The binder covers a mixed surface on a phage tail protein from Yersinia kristensenii: a helix bearing both greasy and polar side chains, the tryptophan-containing loop after it, and neighbouring strands. The binder is a helical miniprotein of 90 residues. Nothing here is measured in a lab; every structure is computed, and every outcome is a prediction from the modelled interface.

Target: MNYLWSAKNSAFILDVMKSEYEKNGWDFSDARQIEDDIITEFMGEQPAGKIRATGADGLPCWLDTSRHNGY

Starting binder: MKEEKEIEELEKEIRKVFREFLKVGKELAEVEEKGNRVPIESLIRLYAEEYLELKKEKDPKKIKKFIKRLRKQIKYFEEAKEELEEIKKR

Predicted structure:
Amino acid sequence: MNYLWSAKNSAFILDVMKSEYEKNGWDFSDARQIEDDIITEFMGEQPAGKIRATGADGLPCWLDTSRHNGY
Amino acid sequence: MKEEKEIEELEKEIRKVFREFLKVGKELAEVEEKGNRVPIESLIRLYAEEYLELKKEKDPKKIKKFIKRLRKQIKYFEEAKEELEEIKKR
């Protein structure tokens, strides 16, 4: 079972589910295979204070979440 | 034989409900702000993993239980979407 990365959606999906997502309104046309080491790091448990996002290279990255209180 | 017919009917139902889940999840994702989104896609992927395992195992008790959880999650997504739309409406 393989995972795909979508830079557009900043998300991992199962490769076997891609068509089902697309039949139901999702645009994962950019979803592609990436290296397993990257998948393991960024699909796993989210580090404290971080969210998953798309880096400038189109690969996953962790962004720091600021305190959300805005001040 | 009769259990196989029940499983077949449950598999049809779970597929219908999972499609609805994907549609409502997409609708919620469209309403949320991109930079502050809860990772709805990660939650959906976890449900998709369980869905695929249930298709292999074919245990009607587990399938019925998952359908109940999925219907609750759909309702939560619909409510969250409506709340966000109200906030954005002014």
């Amino acid at each position: 079972m393989n995972y795909l990365w979508s830079a557009k959606n900043s998300a991992f999906i199962l490769d076997v589910m891609k068509s089902e997502y697309e039949k139901n309104g999702w645009d994962f046309s950019d979803a592609r295979q990436i290296e397993d080491d990257i998948i393991t790091e960024f699909m796993g448990e989210q580090p404290a204070g971080k969210i998953r996002a798309t880096g400038a290279d189109g690969l996953p990255c962790w962004l720091d979440t600021s305190r959300h209180n805005g001040y | 034989m009769k259990e196989e017919k029940e499983i077949e009917e449950l598999e049809k139902e779970i597929r219908k409900v999972f499609r609805e889940f994907l549609k409502v999840g997409k609708e919620l994702a469209e309403v949320e702000e991109k930079g502050n989104r809860v990772p709805i896609e990660s939650l959906i992927r976890l449900y998709a993993e369980e869905y695929l395992e249930l298709k292999k195992e074919k245990d009607p008790k587990k399938i019925k239980k998952f359908i109940k959880r999925l219907r609750k999650q759909i309702k939560y997504f619909e409510e969250a979407k409506e709340e966000l739309e109200e906030i954005k409406k002014r």

Each mutant carries replacements in the binder and is compared with the current lead, initially the starting sequence.

## Mutant 1

How do tyrosines in place of Arg19 and Leu52 change affinity? They probably lower it sharply, so the starting binder stays.

Arg19 rests on the target's Asn24, and Leu52 on its Met17. The rings may be too bulky there, but the mutant has no reliable pose to show it.

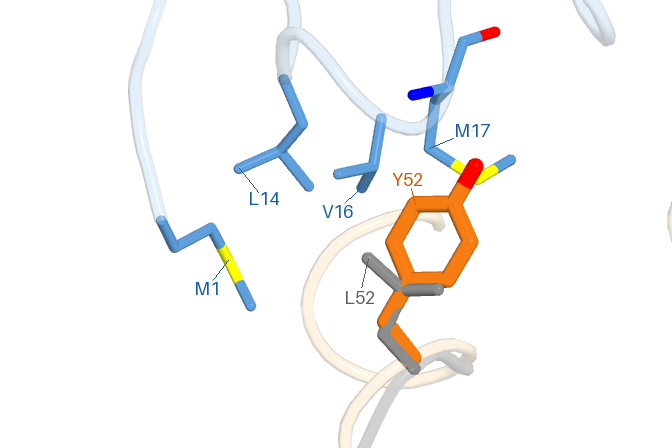
Tyrosine (orange) in place of Leu52 (gray), laid onto the earlier pose, with the target's Met1, Leu14 and Met17 (blue). The close-ups each come from a single predicted structure, whose polar contacts are dashed; the text goes by what most predictions agree on, which may be fewer bonds.

## Mutant 2

What verdict would you give arginine in place of Lys23 and valine in place of Leu52? Favourable: predicted binding rises, and this becomes the current lead.

Lys23 only grazes the target's Asn24, whereas arginine, with more donor groups, hydrogen-bonds to it and lies against it. Val52 keeps the target's Met17 and adds Met1, although the binder's Ala48 loses its hold on Met17. Either replacement could account for the gain.

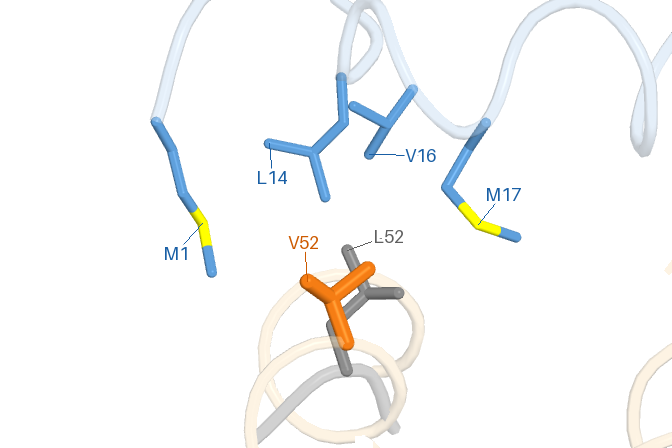
Valine in place of Leu52, with the target's Met1, Leu14 and Met17.

## Mutant 3

Would phenylalanine in place of Ala29, leucine in place of Val38, asparagine in place of Glu41 and arginine in place of Ser42 be preferred? Yes, this mutant is predicted to bind better, and all four carry forward.

Phe29 covers the target's Trp26, which alanine hardly reached, and meets Asn9. Asn41 trades contact with Trp26 for a hydrogen bond to the target's Asn9 backbone. Leu38 and Arg42 give up packing and a hydrogen bond, respectively, with the target's Arg52; Arg42 instead lies against its Glu45, with Arg52's like charge nearby. The gains apparently outweigh these costs.

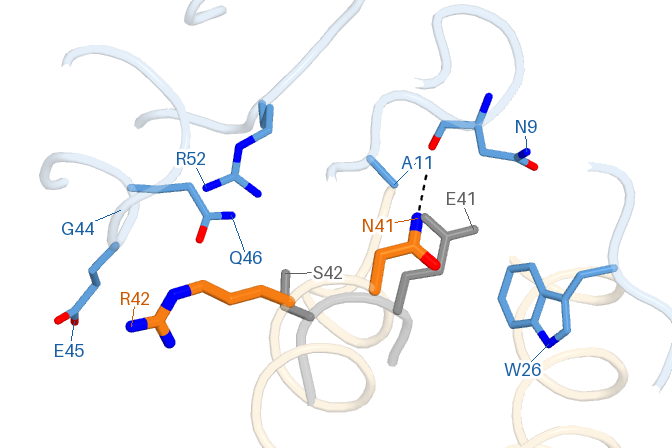
Asparagine in place of Glu41 and arginine in place of Ser42, with the target's Asn9, Glu45 and Arg52.

## Mutant 4

Any binding penalty from methionine in place of Phe18 and aspartate in place of Glu49? Yes, one is predicted, and the current lead stands.

Methionine scarcely reaches the target's Met17, where the ring had packed. The shorter Asp49 still hydrogen-bonds to the target's Tyr3 but loses Met1. The binder's Arg45 also loses its bond to the target's Phe12 backbone. Thinner packing may be the cause.

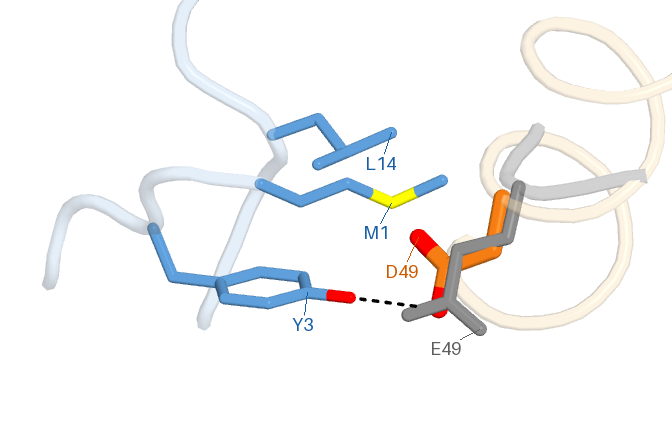
Aspartate in place of Glu49, with the target's Met1, Tyr3 and Leu14.

## Mutant 5

How do isoleucine in place of Arg19, lysine in place of Arg42 and aspartate in place of Glu49 affect affinity? They probably reduce it greatly; none is kept.

No dependable pose emerges. Isoleucine removes a positive charge beside the target's Glu20, and aspartate again shortens the reach toward its Met1, but the effects cannot be separated.

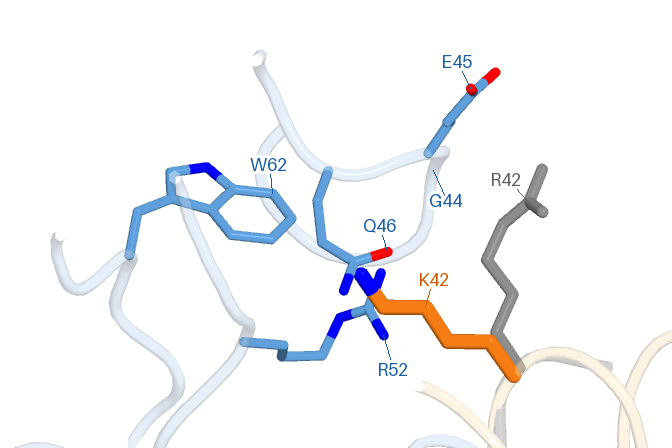
Lysine in place of Arg42, laid onto the earlier pose, with the target's Gly44, Glu45 and Arg52.

## Mutant 6

What is the verdict on phenylalanine in place of Leu22 and leucine in place of Arg42? Unfavourable: predicted binding drops steeply, and both are discarded.

Phe22 retains leucine's contacts with the target's Glu20, Tyr21, Asn24 and Trp26, and adds Met17. However, Leu42 loses the target's Glu45, and the binder's Arg23 and Phe29 release Asn24 and Asn9. The larger ring may push its neighbours away.

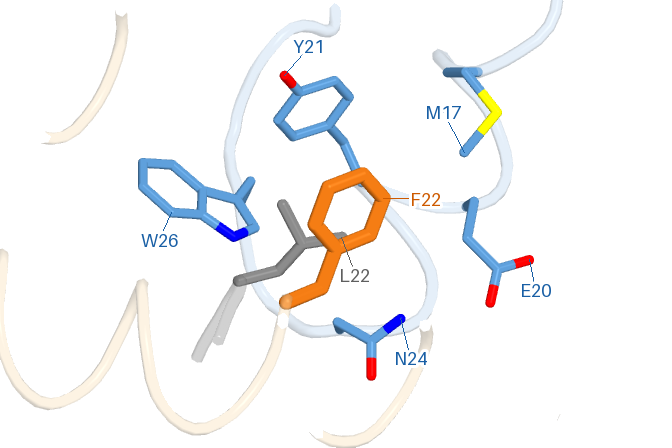
Phenylalanine in place of Leu22, with the target's Met17, Tyr21, Asn24 and Trp26.

## Mutant 7

Would tryptophan in place of Leu22 and glutamine in place of Glu49 be preferred? No, the current lead is predicted to bind far better.

The model cannot place this mutant with confidence. Tryptophan may overfill leucine's niche by the target's Tyr21, while uncharged glutamine could be a weaker hydrogen-bond partner for its Tyr3.

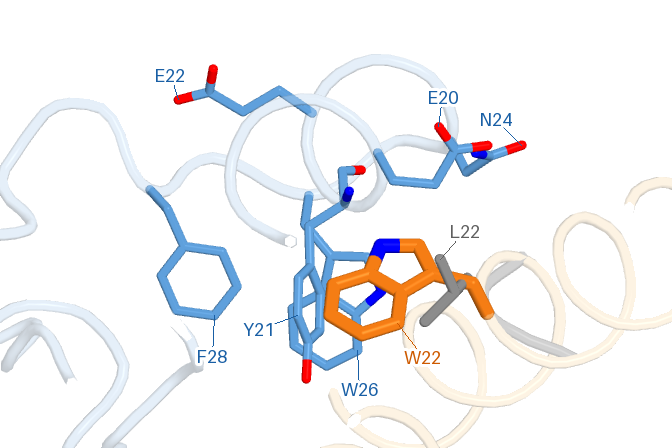
Tryptophan in place of Leu22, laid onto the earlier pose, with the target's Glu20, Tyr21 and Trp26.

## Mutant 8

Is there a cost to aspartate in place of Glu49 and alanine in place of Tyr51? Yes, a heavy one in predicted binding, so neither stays.

Alanine removes a ring from the target's Met17, and aspartate has less reach toward its Met1. Lost coverage is a plausible cause, though the pose is too uncertain to confirm it.

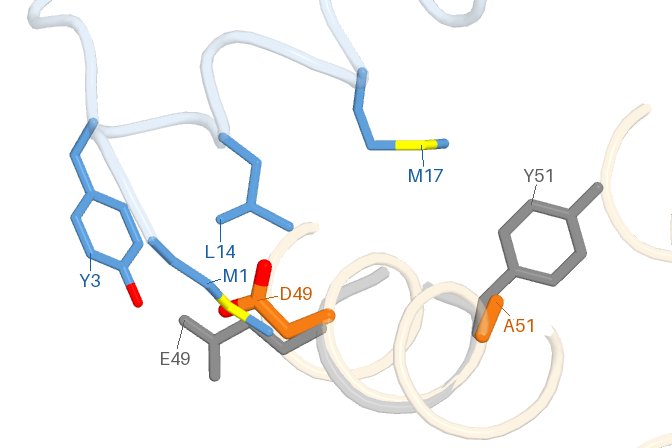
Aspartate in place of Glu49 and alanine in place of Tyr51, laid onto the earlier pose, with the target's Met1, Tyr3 and Met17.

## Mutant 9

What do isoleucine in place of Leu22 and methionine in place of Phe29 do to affinity? They probably lower it greatly, leaving the current lead unchanged.

Both original residues meet the target's Trp26. Isoleucine branches closer to the backbone than leucine, and methionine lacks a flat ring, so the fit may suffer. No trustworthy pose is available.

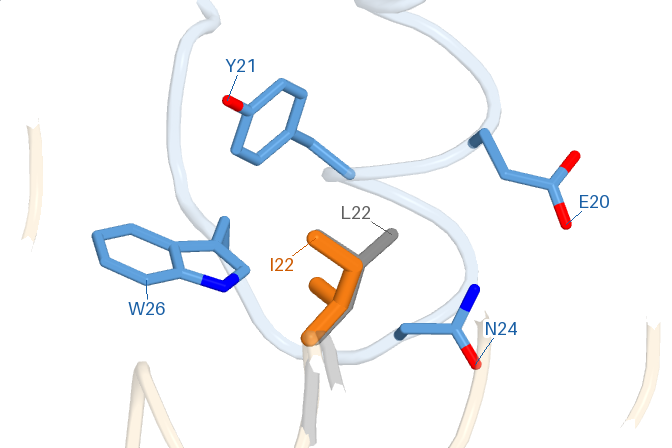
Isoleucine in place of Leu22, laid onto the earlier pose, with the target's Tyr21, Asn24 and Trp26.

## Mutant 10

How would you judge tyrosine in place of Arg37 and isoleucine in place of Ala48? Unfavourably: modelled binding falls a long way, and both are dropped.

Arg37 has no stable target contact, while Ala48 just brushes the target's Leu14, Met17 and Tyr21. Isoleucine might not fit that gap, but without a settled pose this is conjecture.

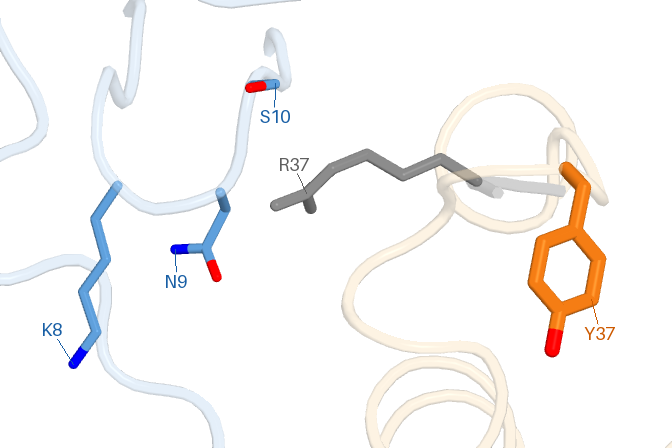
Tyrosine in place of Arg37, laid onto the earlier pose, with the target's Lys8, Asn9 and Ser10.

## Mutant 11

Would histidine in place of Asn36 and tryptophan in place of Asn41 be preferred? No, the current lead is expected to bind much better.

Position 36 makes no lasting target contact either way. Trp41 keeps the target's Ala11 and adds Trp26 and Phe28, but forfeits the hydrogen bond to its Asn9 backbone. The binder's Arg23 and Phe29 again release Asn24 and Asn9, suggesting that bulk disturbs the surrounding fit.

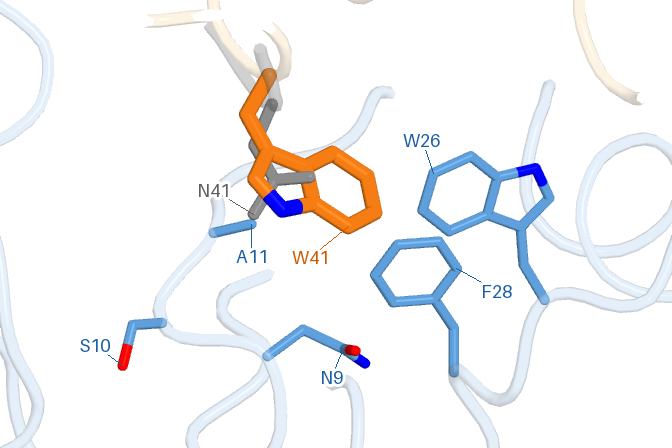
Tryptophan in place of Asn41, with the target's Asn9, Ala11, Trp26 and Phe28.

## Mutant 12

Any penalty from glutamine in place of Arg19, lysine in place of Arg23 and methionine in place of Gly35? Yes, predicted binding is far weaker; none carries forward.

Gln19 hydrogen-bonds to the target's Glu20 but leaves Asn24, and Lys23 loses arginine's hydrogen bond to that same asparagine. Met35 finds the target's Tyr71, apparently too little compensation.

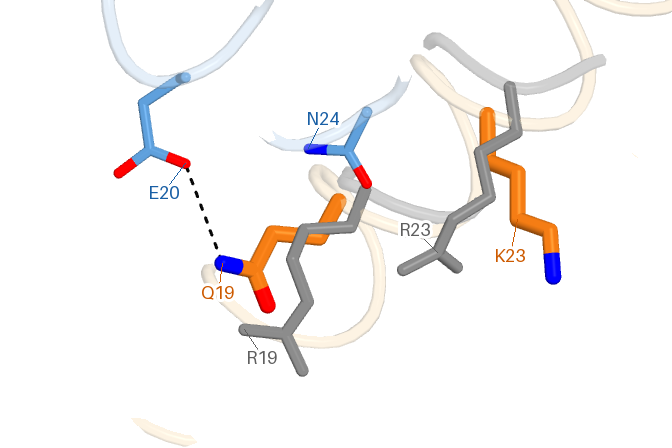
Glutamine in place of Arg19 and lysine in place of Arg23, with the target's Glu20 and Asn24.

## Mutant 13

How do tryptophan in place of Phe18, histidine in place of Arg19 and lysine in place of Arg42 change affinity? They probably cut it severely, and the current lead remains.

Trp18 and His19 add hydrogen bonds to the target's Glu20 and Asn24, respectively. Yet the pose shifts, Lys42 loses the target's Glu45, and the binder's Asn41 and Arg45 lose their bonds to the target backbone. Those anchors may matter more than the new bonds.

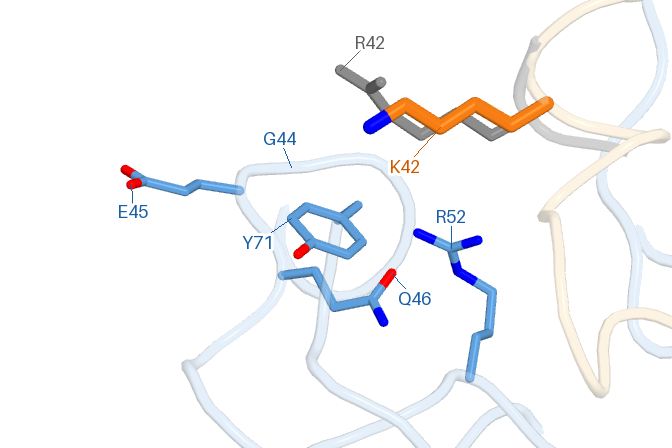
Lysine in place of Arg42, with the target's Gly44, Glu45 and Arg52.

## Mutant 14

What verdict suits isoleucine in place of Gly35, tyrosine in place of Arg37, serine in place of Asn41 and asparagine in place of Ile44? Unfavourable: computed binding declines sharply, so all are set aside.

Positions 35 and 37 still make no steady target contact. The short Ser41 loses the bond to the target's Asn9 backbone, and polar Asn44 keeps its Tyr21 but loses Trp26. Both losses plausibly contribute.

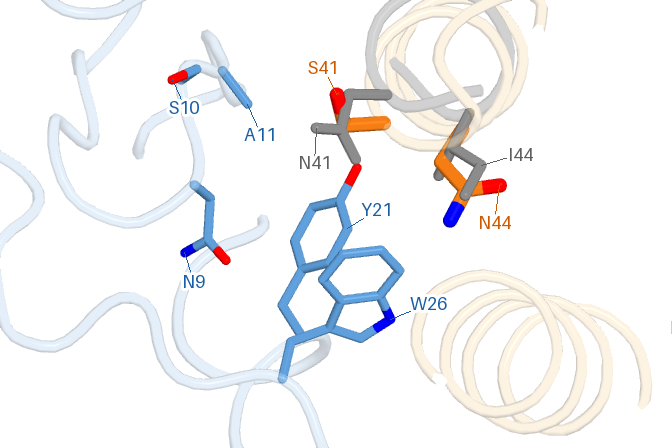
Serine in place of Asn41 and asparagine in place of Ile44, with the target's Asn9, Tyr21 and Trp26.

## Mutant 15

Would methionine in place of Ile44 and asparagine in place of Arg45 be preferred? Yes, this mutant is predicted to bind better and becomes the current lead.

Met44 gives up the target's Tyr21 but keeps a greasy side chain on Trp26. Asn45 loses the target's Met43, yet retains Tyr3 and the bond to Phe12's backbone while removing a positive charge near the target's Arg52. That relief may help. Elsewhere, the binder's Asn41 loses its bond to Asn9, while its Lys34 and Leu38 reach the target's Lys8 backbone and Gln46.

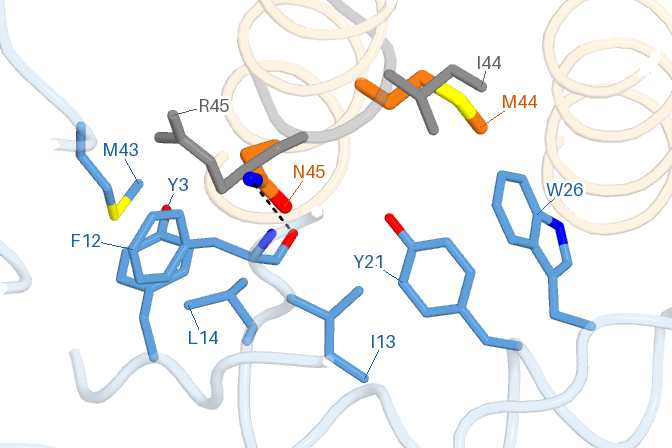
Asparagine in place of Arg45 and methionine in place of Ile44, with the target's Tyr3, Phe12, Trp26 and Met43.

## Mutant 16

Do glycine in place of Lys26 and proline in place of Glu49 carry a penalty? Yes, a large one is predicted, and neither is retained.

Glycine removes a side chain lying on the target's Gly25 and Trp26, and proline cannot hydrogen-bond to its Tyr3. Both also tend to destabilise helices, which may explain why no convincing pose appears.

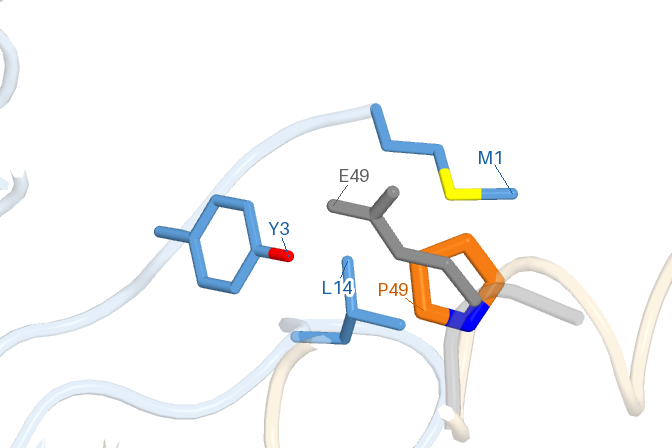
Proline in place of Glu49, laid onto the earlier pose, with the target's Met1, Tyr3 and Leu14.

## Mutant 17

How do leucine in place of Lys34, serine in place of Lys89 and glutamine in place of Arg90 change affinity? They probably raise it, and all three are kept.

Leu34 exchanges a hydrogen bond to the target's Lys8 backbone for nonpolar packing on its Ile51 and Ala53. The binder's Phe29 loses contact with the target's Ala11. Positions 89 and 90 have no regular target contact before or after, making leucine the likeliest contributor, though it is not tested alone.

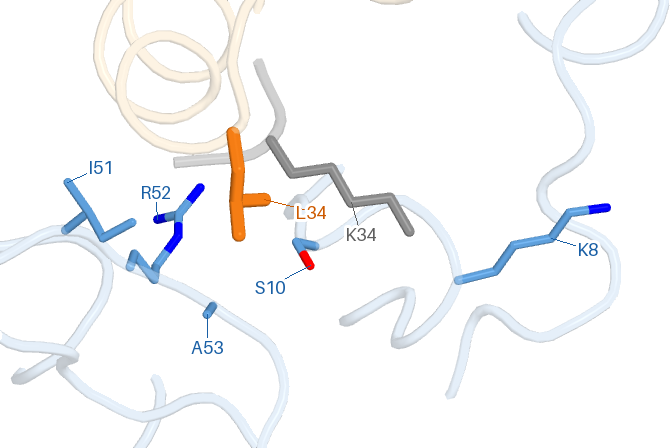
Leucine in place of Lys34, with the target's Lys8, Ile51 and Ala53.

## What the predictions favor

The best design combines the replacements of mutants 2, 3, 15 and 17. It has a confidently modelled interface and is predicted to bind far better than the starting binder.

Final binder: MKEEKEIEELEKEIRKVFREFLRVGKELFEVEELGNRLPINRLMNLYAEEYVELKKEKDPKKIKKFIKRLRKQIKYFEEAKEELEEIKSQ

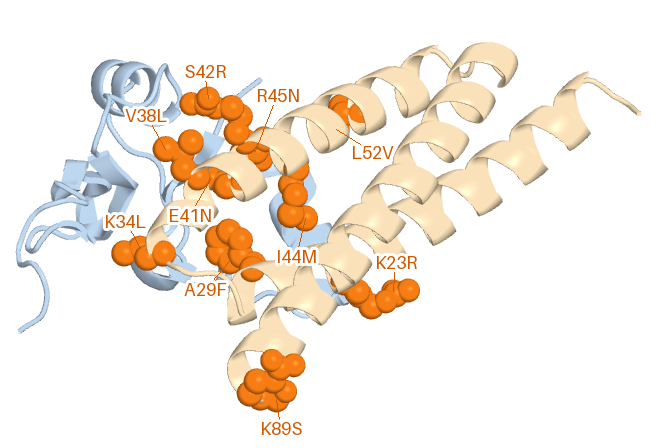
The final complex, with the target pale blue, the binder pale orange and side chains that differ from the start as orange spheres.

The predictions favor well-fitted nonpolar cover. The binder's Leu22, Phe29, Met44 and the stem of Lys26 gather around the target's Trp26, while its Phe18, Tyr51 and Val52 cover the target's Met17. Leucines at binder positions 34 and 38 extend that cover to the target's Ile51, Ala53 and Trp62.

Polar positions need matching reach and charge. The binder's Arg19 forms a salt bridge with the target's Glu20, Arg23 hydrogen-bonds to its Asn24, and Glu49 to its Tyr3. Neutral asparagines at binder positions 41 and 45 bond to the target's Phe12 backbone, and arginines at 37 and 42 to its Asn9 and Gly44 backbones.

Because replacements always come in groups, the warnings are inferences. In the binder, avoid reshaping Leu22, shortening or neutralising Glu49, exchanging the arginines at 19, 23 and 42, stripping rings from the target's Met17, adding bulk at 41 or 48, and putting glycine or proline into the contact helices.